# Designing a minibinder for FlgN

The target is the FlgN protein.

Target sequence: MSLHELSAVLWRERELLDVLLYKLEVERLLLATDRRRWLGRAAHEIEFLTARLKEVGLARAVESAEVAEELQLPAEATLQELADAVGDEVWRDILLAHLAALREVTGEISELRDANEQLLKQAARPAGVAQHAARRGTTTYDARGLTRDVVEATLVDEET

Starting binder: KKKKRKERKKILKFLRDVLEDAYEELSKEYGSEEAREKFEKVFEFFEEIFEENEDSDDDAFLAKLLLRLIYYPFEFFYFLDLKKAL

The two are predicted to dock like this:
């Protein structure tokens, strides 16, 4: 039964990683087209997913350690090592499929994160900020969305 | 202009506080040397950006961009842990 629980957690982690890949694409497009209005929302959604991914990663570590114990492996056994040690061919194939999917999606996310980091840094440079400021006259600017978060945090930490 | 400088000071202090919280969380999970290196690079970038944009009126946009960069260390360490687990 530990294999079923591990597989369920791996499915959940894969689902969250797929959503993260999508949100990072949204972030990339918003940065590339200088769409400042939605950037705060995109950042918030990514923060939420990252928190969920950390929780799922802890659950994965617990379930992985339980399977490892049943297979007489160290608690830190990798997914590859678990797949190699499981005696049932169907479960071996299931674990290897999870492994392949996780390796693929994390590779795609790594490339997109690197690209987005560079786009964020470029957008923060004076040329990017000056270009964005020149467009402000026609954009509905909601300083409350970002400024409210900053002011509220400041009031909690410093000015209250 | 003096009031604007005070607003920027508050924003920088807020960003530094968020970064310090992130650093403490990273230090719990990973070696402090690696977490410290990431923190210092991100903070140096924040200071550089505000200095380069001293005359800009778009502080809210800058703060949004810089807030996003604070979370990159958390994402990096999650993926490092996942890679080790595979």
């Amino acid at each position: 039964m530990s294999l079923h629980e591990l597989s369920a957690v791996l499915w959940r982690e894969r689902e969250l990683l797929d959503v993260l890949l999508y949100k990072l694409e949204v972030e990339r497009l918003l940065l590339a087209t200088d769409r400042r209005r939605w950037l705060g929302r995109a950042a918030h959604e990514i923060e939420f997913l990252t928190a969920r991914l950390k929780e799922v990663g802890l659950a994965r570590a617990v379930e992985s350690a339980e399977v490892a114990e049943e297979l007489q492996l160290p608690a830190e056994a990798t997914l590859q090592e678990l797949a190699d040690a499981v005696g049932d061919e169907v479960w071996r194939d299931i674990l290897l499929a999870h492994l392949a999917a996780l390796r693929e999606v994390t590779g795609e996310i790594s490339e997109l994160r690197d690209a987005n980091e560079q786009l964020l840094k470029q957008a923060a440079r004076p040329a990017g900020v000056a270009q964005h400021a020149a467009r402000r006259g026609t954009t509905t600017y909601d300083a409350r969305g970002l400024t409210r978060d900053v002011v509220e945090a400041t009031l909690v930490d410093e000015e209250t | 202009k003096k009031k604007k400088r005070k607003e920027r000071k508050k924003i920088l202090k807020f960003l530094r506080d968020v970064l310090e919280d992130a650093y403490e969380e990273l230090s719990k999970e990973y070696g402090s040397e690696e977490a410290r290196e990431k923190f210092e690079k991100v903070f140096e970038f924040f200071e550089e950006i505000f200095e380069e944009n001293e005359d800009s009126d778009d502080d809210a946009f800058l703060a949004k961009l810089l807030l996003r960069l604070i979370y990159y260390p958390f994402e990096f360490f999650y993926f490092l842990d996942l890679k080790k687990a595979l």

All structures and binding effects here come from computation, not measurement.

## Mutant 1

In the starting binder, our first template, Phe61 touches FlgN's Arg36, Leu39 and His132, while Glu75 bonds with FlgN's Thr50 and Arg113. With tryptophan in place of Phe61 and proline in place of Glu75, is binding tighter or looser?

Prediction: Looser, unfortunately.

The binder shifts, tryptophan moves to target Ala123, and proline touches only Thr50. Proline probably distorts the binder's third helix, though the bulkier ring may contribute.

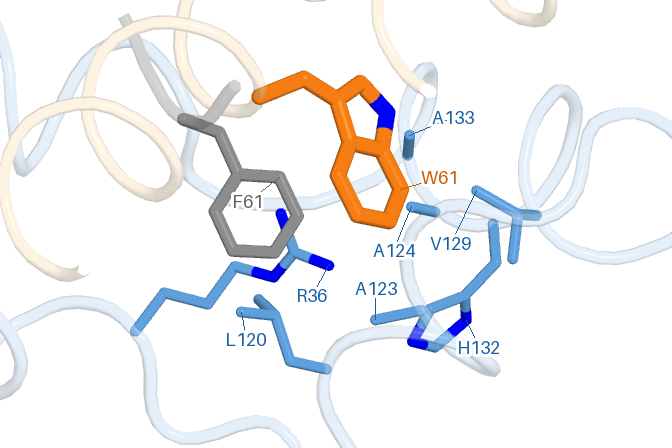
Tryptophan (orange) in place of Phe61 (gray), with target Arg36, Ala123 and His132 (blue). The close-ups each come from a single predicted structure, whose polar contacts are dashed; the text counts only contacts that most of the models share.

## Mutant 2

Binder Ile49 touches target Ala124 and Arg125, Ala60 grazes target Leu146, and Ala85 hydrogen-bonds to target Leu79. How do valine in place of Ile49, glutamate in place of Ala60 and asparagine in place of Ala85 change binding?

Prediction: They leave it about as is.

The pose shifts, valine loses Arg125, and glutamate finds no lasting partner. The Leu79 bond survives, presumably because it joins backbones.

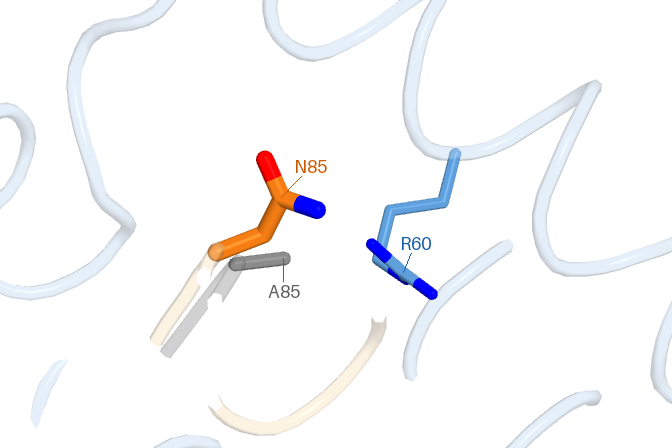
Asparagine in place of Ala85, with target Arg60.

## Mutant 3

Binder Lys64 grazes target Gly40, and Pro73 has no regular partner. Would phenylalanine in place of Lys64 and leucine in place of Pro73 make a stronger or weaker candidate?

Prediction: Stronger, it seems. This becomes the template.

The ring covers target Leu39, Gly40, Ala43, Ala143 and Leu146, a nonpolar patch that likely suits it better than lysine. Leu73 gains no partner but may steady the third helix.

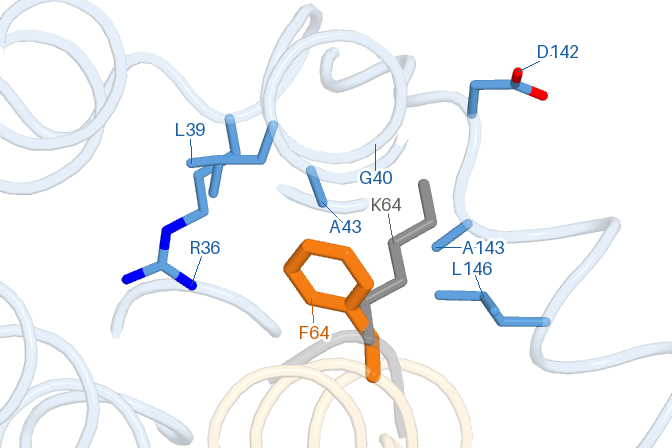
Phenylalanine in place of Lys64, with target Leu39, Gly40 and Ala43.

## Mutant 4

Binder Phe79 nestles among target Leu17, Leu20, Thr106, Ile109 and Arg113; the binder's Ala60 is free and Ala85 bonds through its backbone. Do isoleucine in place of Ala60, leucine in place of Phe79 and asparagine in place of Ala85 tighten or loosen binding?

Prediction: Neither; it binds about as well.

Leucine keeps only Thr106 and Ile109, while the other two positions behave as before. A smaller hydrophobic group apparently suffices.

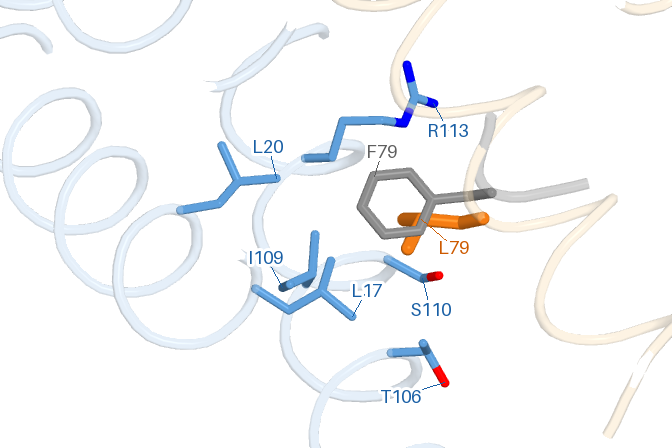
Leucine in place of Phe79, with target Leu17, Thr106 and Ile109.

## Mutant 5

Binder Phe14 touches target Val150, and loop residue Asp58 bonds with target His132 and Arg136; binder Ala60 remains free. What do leucine in place of Phe14, histidine in place of Asp58 and asparagine in place of Ala60 do to binding?

Prediction: They erode it.

The binder shifts, histidine merely brushes target Arg36 and Ala124, and neither other newcomer holds a contact. Losing the Arg136 salt bridge or the Val150 packing could be responsible.

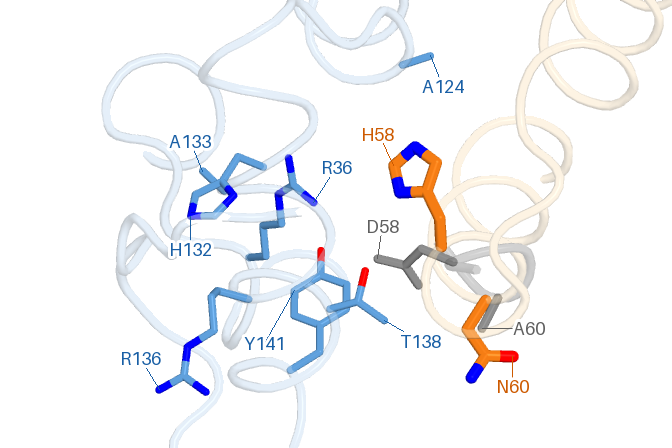
Histidine in place of Asp58 and asparagine in place of Ala60, with target His132 and Arg136.

## Mutant 6

Binder Phe61 rests against target Arg36 and His132, and Phe76 skims target Arg113. Is a candidate with tyrosine in place of Phe61 and histidine in place of Phe76 stronger or weaker?

Prediction: Neither; it seems equivalent.

Tyrosine keeps both partners and adds target Leu39, while histidine still skims Arg113. Each ring appears to fill its predecessor's role.

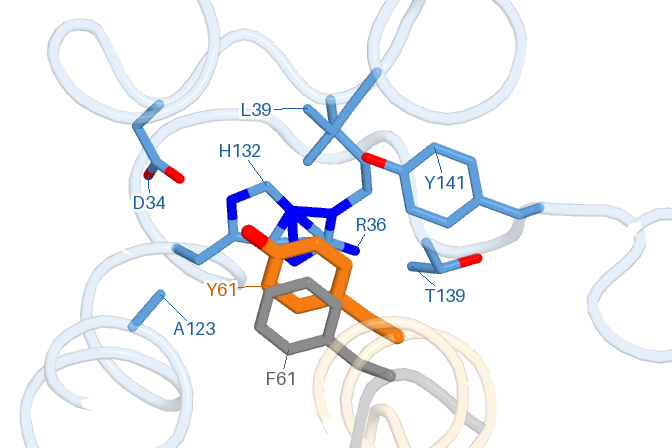
Tyrosine in place of Phe61, with target Arg36, Leu39 and His132.

## Mutant 7

Binder Lys10 and Arg68 form salt bridges with target Glu158 and Glu27, respectively. Arg68 also touches target Ala43, Ile46 and Leu120, and binder Leu82 meets target Thr106. With arginine in place of Lys10 and isoleucine in place of both Arg68 and Leu82, is binding tighter or looser?

Prediction: Looser than the template's.

The binder docks differently. Arg10 disengages, Ile68 retains only Leu120, and Ile82 adds target Arg60. The lost charge pairs probably helped orient the binder.

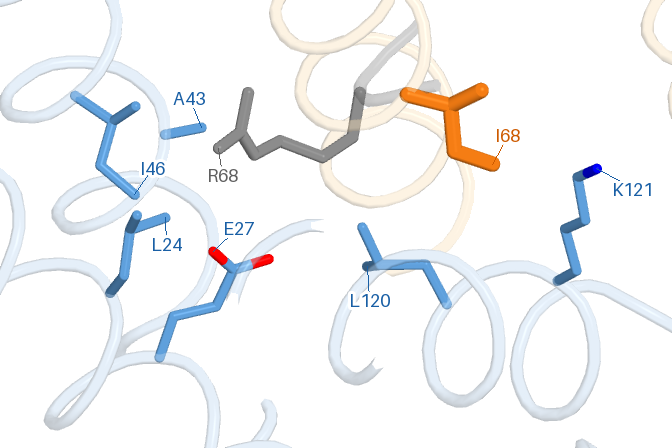
Isoleucine in place of Arg68, with target Glu27, Ile46 and Leu120.

## Mutant 8

Binder Glu7 lacks a stable partner, Leu62 touches target Ala124, and Tyr78 meets target Leu53 while hydrogen-bonding to Glu13. How do leucine in place of Glu7, isoleucine in place of Leu62 and phenylalanine in place of Tyr78 affect binding?

Prediction: They boost it, and all three join the template.

Leu7 reaches target Thr154 and Leu155, Ile62 moves to target Val129, and Phe78 lies against target Leu53 and Lys54. Together, the added nonpolar contacts may outweigh the lost hydrogen bond.

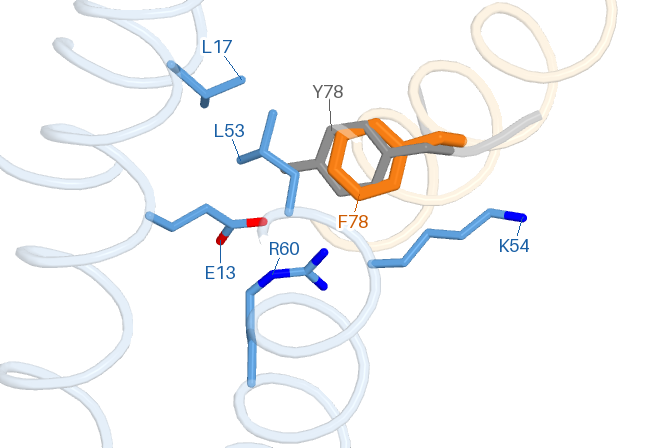
Phenylalanine in place of Tyr78, with target Glu13, Leu53 and Lys54.

## Mutant 9

Binder Ile49 touches target Ala124 and Arg125, Asp58 holds target His132 and Arg136, and Phe61 meets target Arg36, His132 and Tyr141. Would valine in place of Ile49, glutamate in place of Asp58 and tyrosine in place of Phe61 strengthen or weaken the candidate?

Prediction: Neither, apparently.

Glutamate keeps both bonds and adds target Val129 and Ala133, but valine loses Arg125 and tyrosine loses Arg36. Gains and losses may cancel.

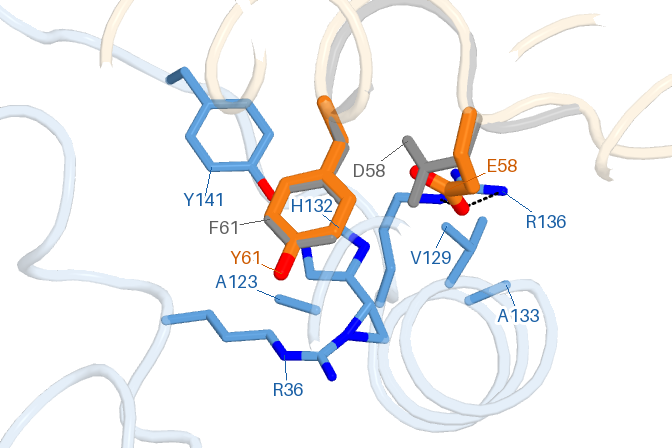
Tyrosine in place of Phe61 and glutamate in place of Asp58, with target His132, Arg136 and Tyr141.

## Mutant 10

Binder Tyr72 hydrogen-bonds to target Glu27, Asn116 and Arg113 and touches Leu120. Binder Leu82 meets only target Thr106, and Phe61 sits as before. Do tyrosine in place of Phe61, leucine in place of Tyr72 and phenylalanine in place of Leu82 give tighter or looser binding?

Prediction: Tighter, so this becomes the template.

Phe82 spans target Glu13, Leu17, Arg60, Leu102 and Thr106. Leu72 keeps its backbone bond to Arg113 and touches target Glu117 and Leu120; Tyr61 retains target Arg36 and His132. Better filling around position 82 is a plausible cause, though no mutant isolates it.

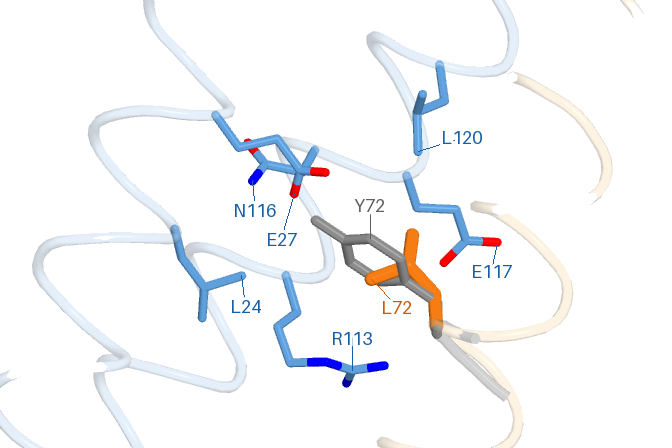
Leucine in place of Tyr72, with target Arg113, Glu117 and Leu120.

## Mutant 11

Binder Asp58 now pairs with target Arg36 and Arg136, and Tyr71 leans on target Glu47. How does binding respond to glutamate in place of Asp58 and phenylalanine in place of Tyr71?

Prediction: It weakens.

Glutamate trades Arg36 for target Val129 and Ala133, and Phe71 adds target Thr50. The missing salt bridge or hydroxyl might matter, but the contacts offer no clear explanation.

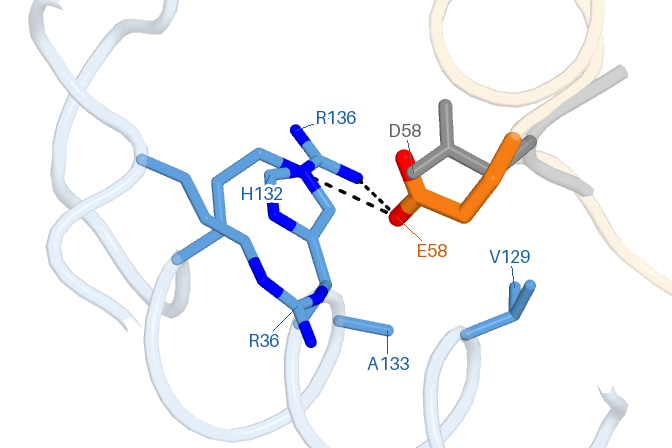
Glutamate in place of Asp58, with target Arg36, Val129 and Arg136.

## Mutant 12

Binder Asn53 hydrogen-bonds to the backbone of target Ala124 and touches Pro126 and Val129. Binder Tyr61 and Leu72 keep their contacts from mutant 10. Would leucine in place of Asn53, glutamate in place of Tyr61 and valine in place of Leu72 make a stronger or weaker candidate?

Prediction: Far weaker, it seems.

No reliable pose emerges, leaving only chemical guesses: leucine cannot make asparagine's side-chain bond, glutamate removes a ring, and valine suits helices poorly.

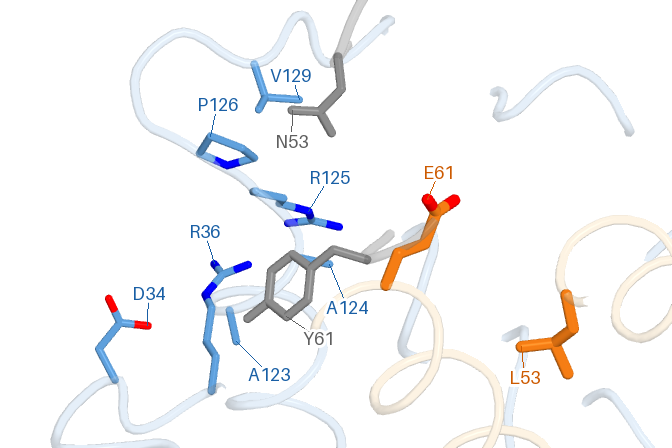
Glutamate in place of Tyr61 and leucine in place of Asn53, with target Arg36, Ala124 and Pro126.

## Mutant 13

Binder Asp58 bridges target Arg36 and Arg136, and Glu75 pairs with target Arg113, which binder Phe76 brushes. With glutamate in place of Asp58, leucine in place of Glu75 and lysine in place of Phe76, is binding tighter or looser?

Prediction: Neither; it is about the same.

Glutamate again loses Arg36, leucine finds target Leu24, and lysine brings a like charge near Arg113. A new salt bridge from binder Arg68 to target Glu47 may compensate.

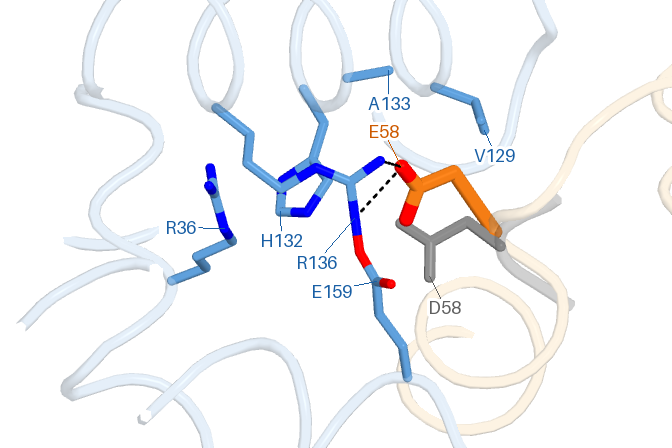
Glutamate in place of Asp58, with target Arg36, Ala133 and Arg136.

## Mutant 14

Binder Phe45 touches target Lys121, Asn53 bonds to target Ala124, and Leu65 covers target Ala123 and Ala124. How do tyrosine in place of Phe45, leucine in place of Asn53 and histidine in place of Leu65 change binding?

Prediction: They erode it severely.

The binder cannot be placed with confidence. Sharing Leu53 with mutant 12 casts suspicion on that mutation, though polar histidine may also fit the alanine patch badly.

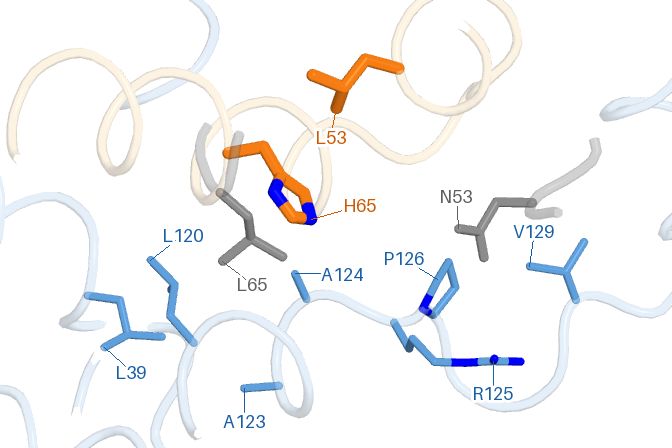
Histidine in place of Leu65 and leucine in place of Asn53, with target Ala123 and Ala124.

## Mutant 15

Binder Ile11 has no lasting target contact, while Asp58 holds its target arginines. Is the candidate stronger or weaker with asparagine in place of Ile11 and glutamate in place of Asp58?

Prediction: Much weaker.

The pose is too uncertain to read. Since mutants 9 and 13 tolerate Glu58, Asn11 is the likelier cause, perhaps by unsettling the binder's own fold.

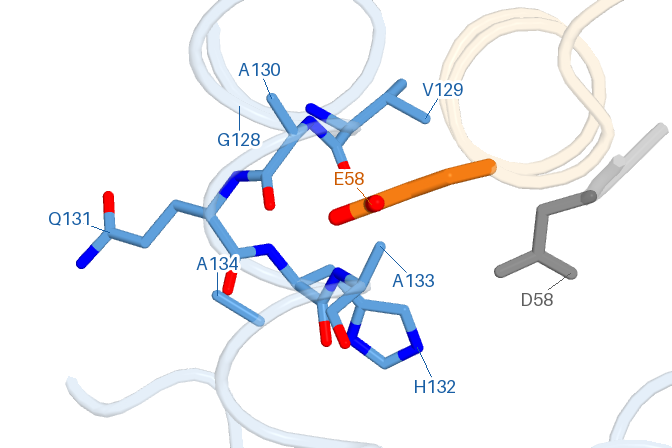
Glutamate in place of Asp58, laid onto the template's pose, with target Val129, His132 and Ala133.

## Mutant 16

Binder Leu69 touches target Glu117, Leu120 and Lys121, Phe78 meets target Leu53 and Lys54, and Phe79 occupies the patch around target Leu17, Leu20 and Ile109. Do arginine in place of both Leu69 and Phe78, and glutamine in place of Phe79, tighten or loosen binding?

Prediction: They loosen it greatly.

Arg69 pairs with Glu117, Arg78 touches target Thr50, and Gln79 hydrogen-bonds to target Thr106 and Arg113. These contacts apparently cannot repay the lost hydrophobic packing.

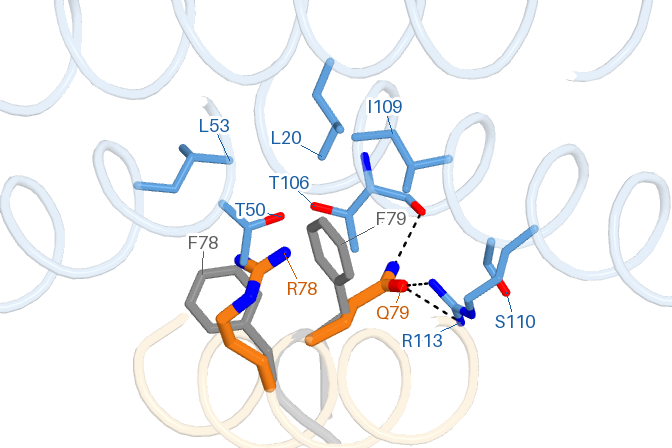
Glutamine in place of Phe79 and arginine in place of Phe78, with target Thr50, Thr106 and Arg113.

## What FlgN wants from a binder

The best design is mutant 10, which also carries the mutations of mutants 3 and 8. It is predicted to bind far better than the start, with a confidently modelled interface.

Final binder: KKKKRKLRKKILKFLRDVLEDAYEELSKEYGSEEAREKFEKVFEFFEEIFEENEDSDDDAYIAFLLLRLIYLLFEFFFFLDFKKAL

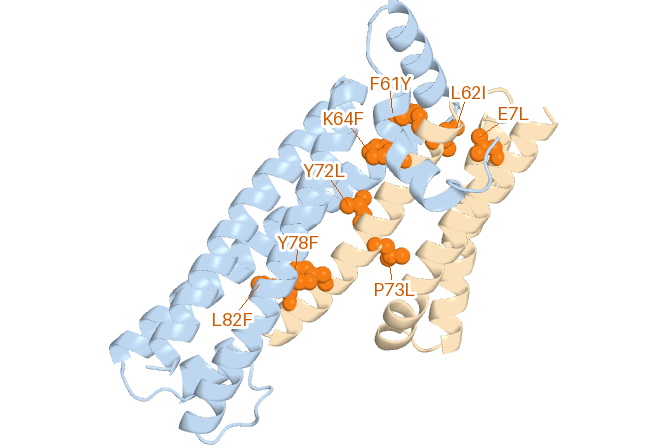
The final complex, with FlgN pale blue, the binder pale orange and side chains changed from the start as orange spheres.

The predictions favor a binder whose third helix presents a broad hydrophobic face: phenylalanines at 64, 78, 79 and 82, aliphatic residues at 62, 65, 69 and 72, and phenylalanine or tyrosine at 61. Leucine is tolerated at 79. They also favor keeping the binder's polar anchors: Arg68 against target Glu27, Asn53 against the backbone of target Ala124, and an acid at 58, most safely aspartate, near target Arg136.

They disfavor proline in the third helix, polar or charged replacements on its hydrophobic face, and probably a polar residue at binder position 11. Because every mutant combines mutations, each single-position preference remains an inference.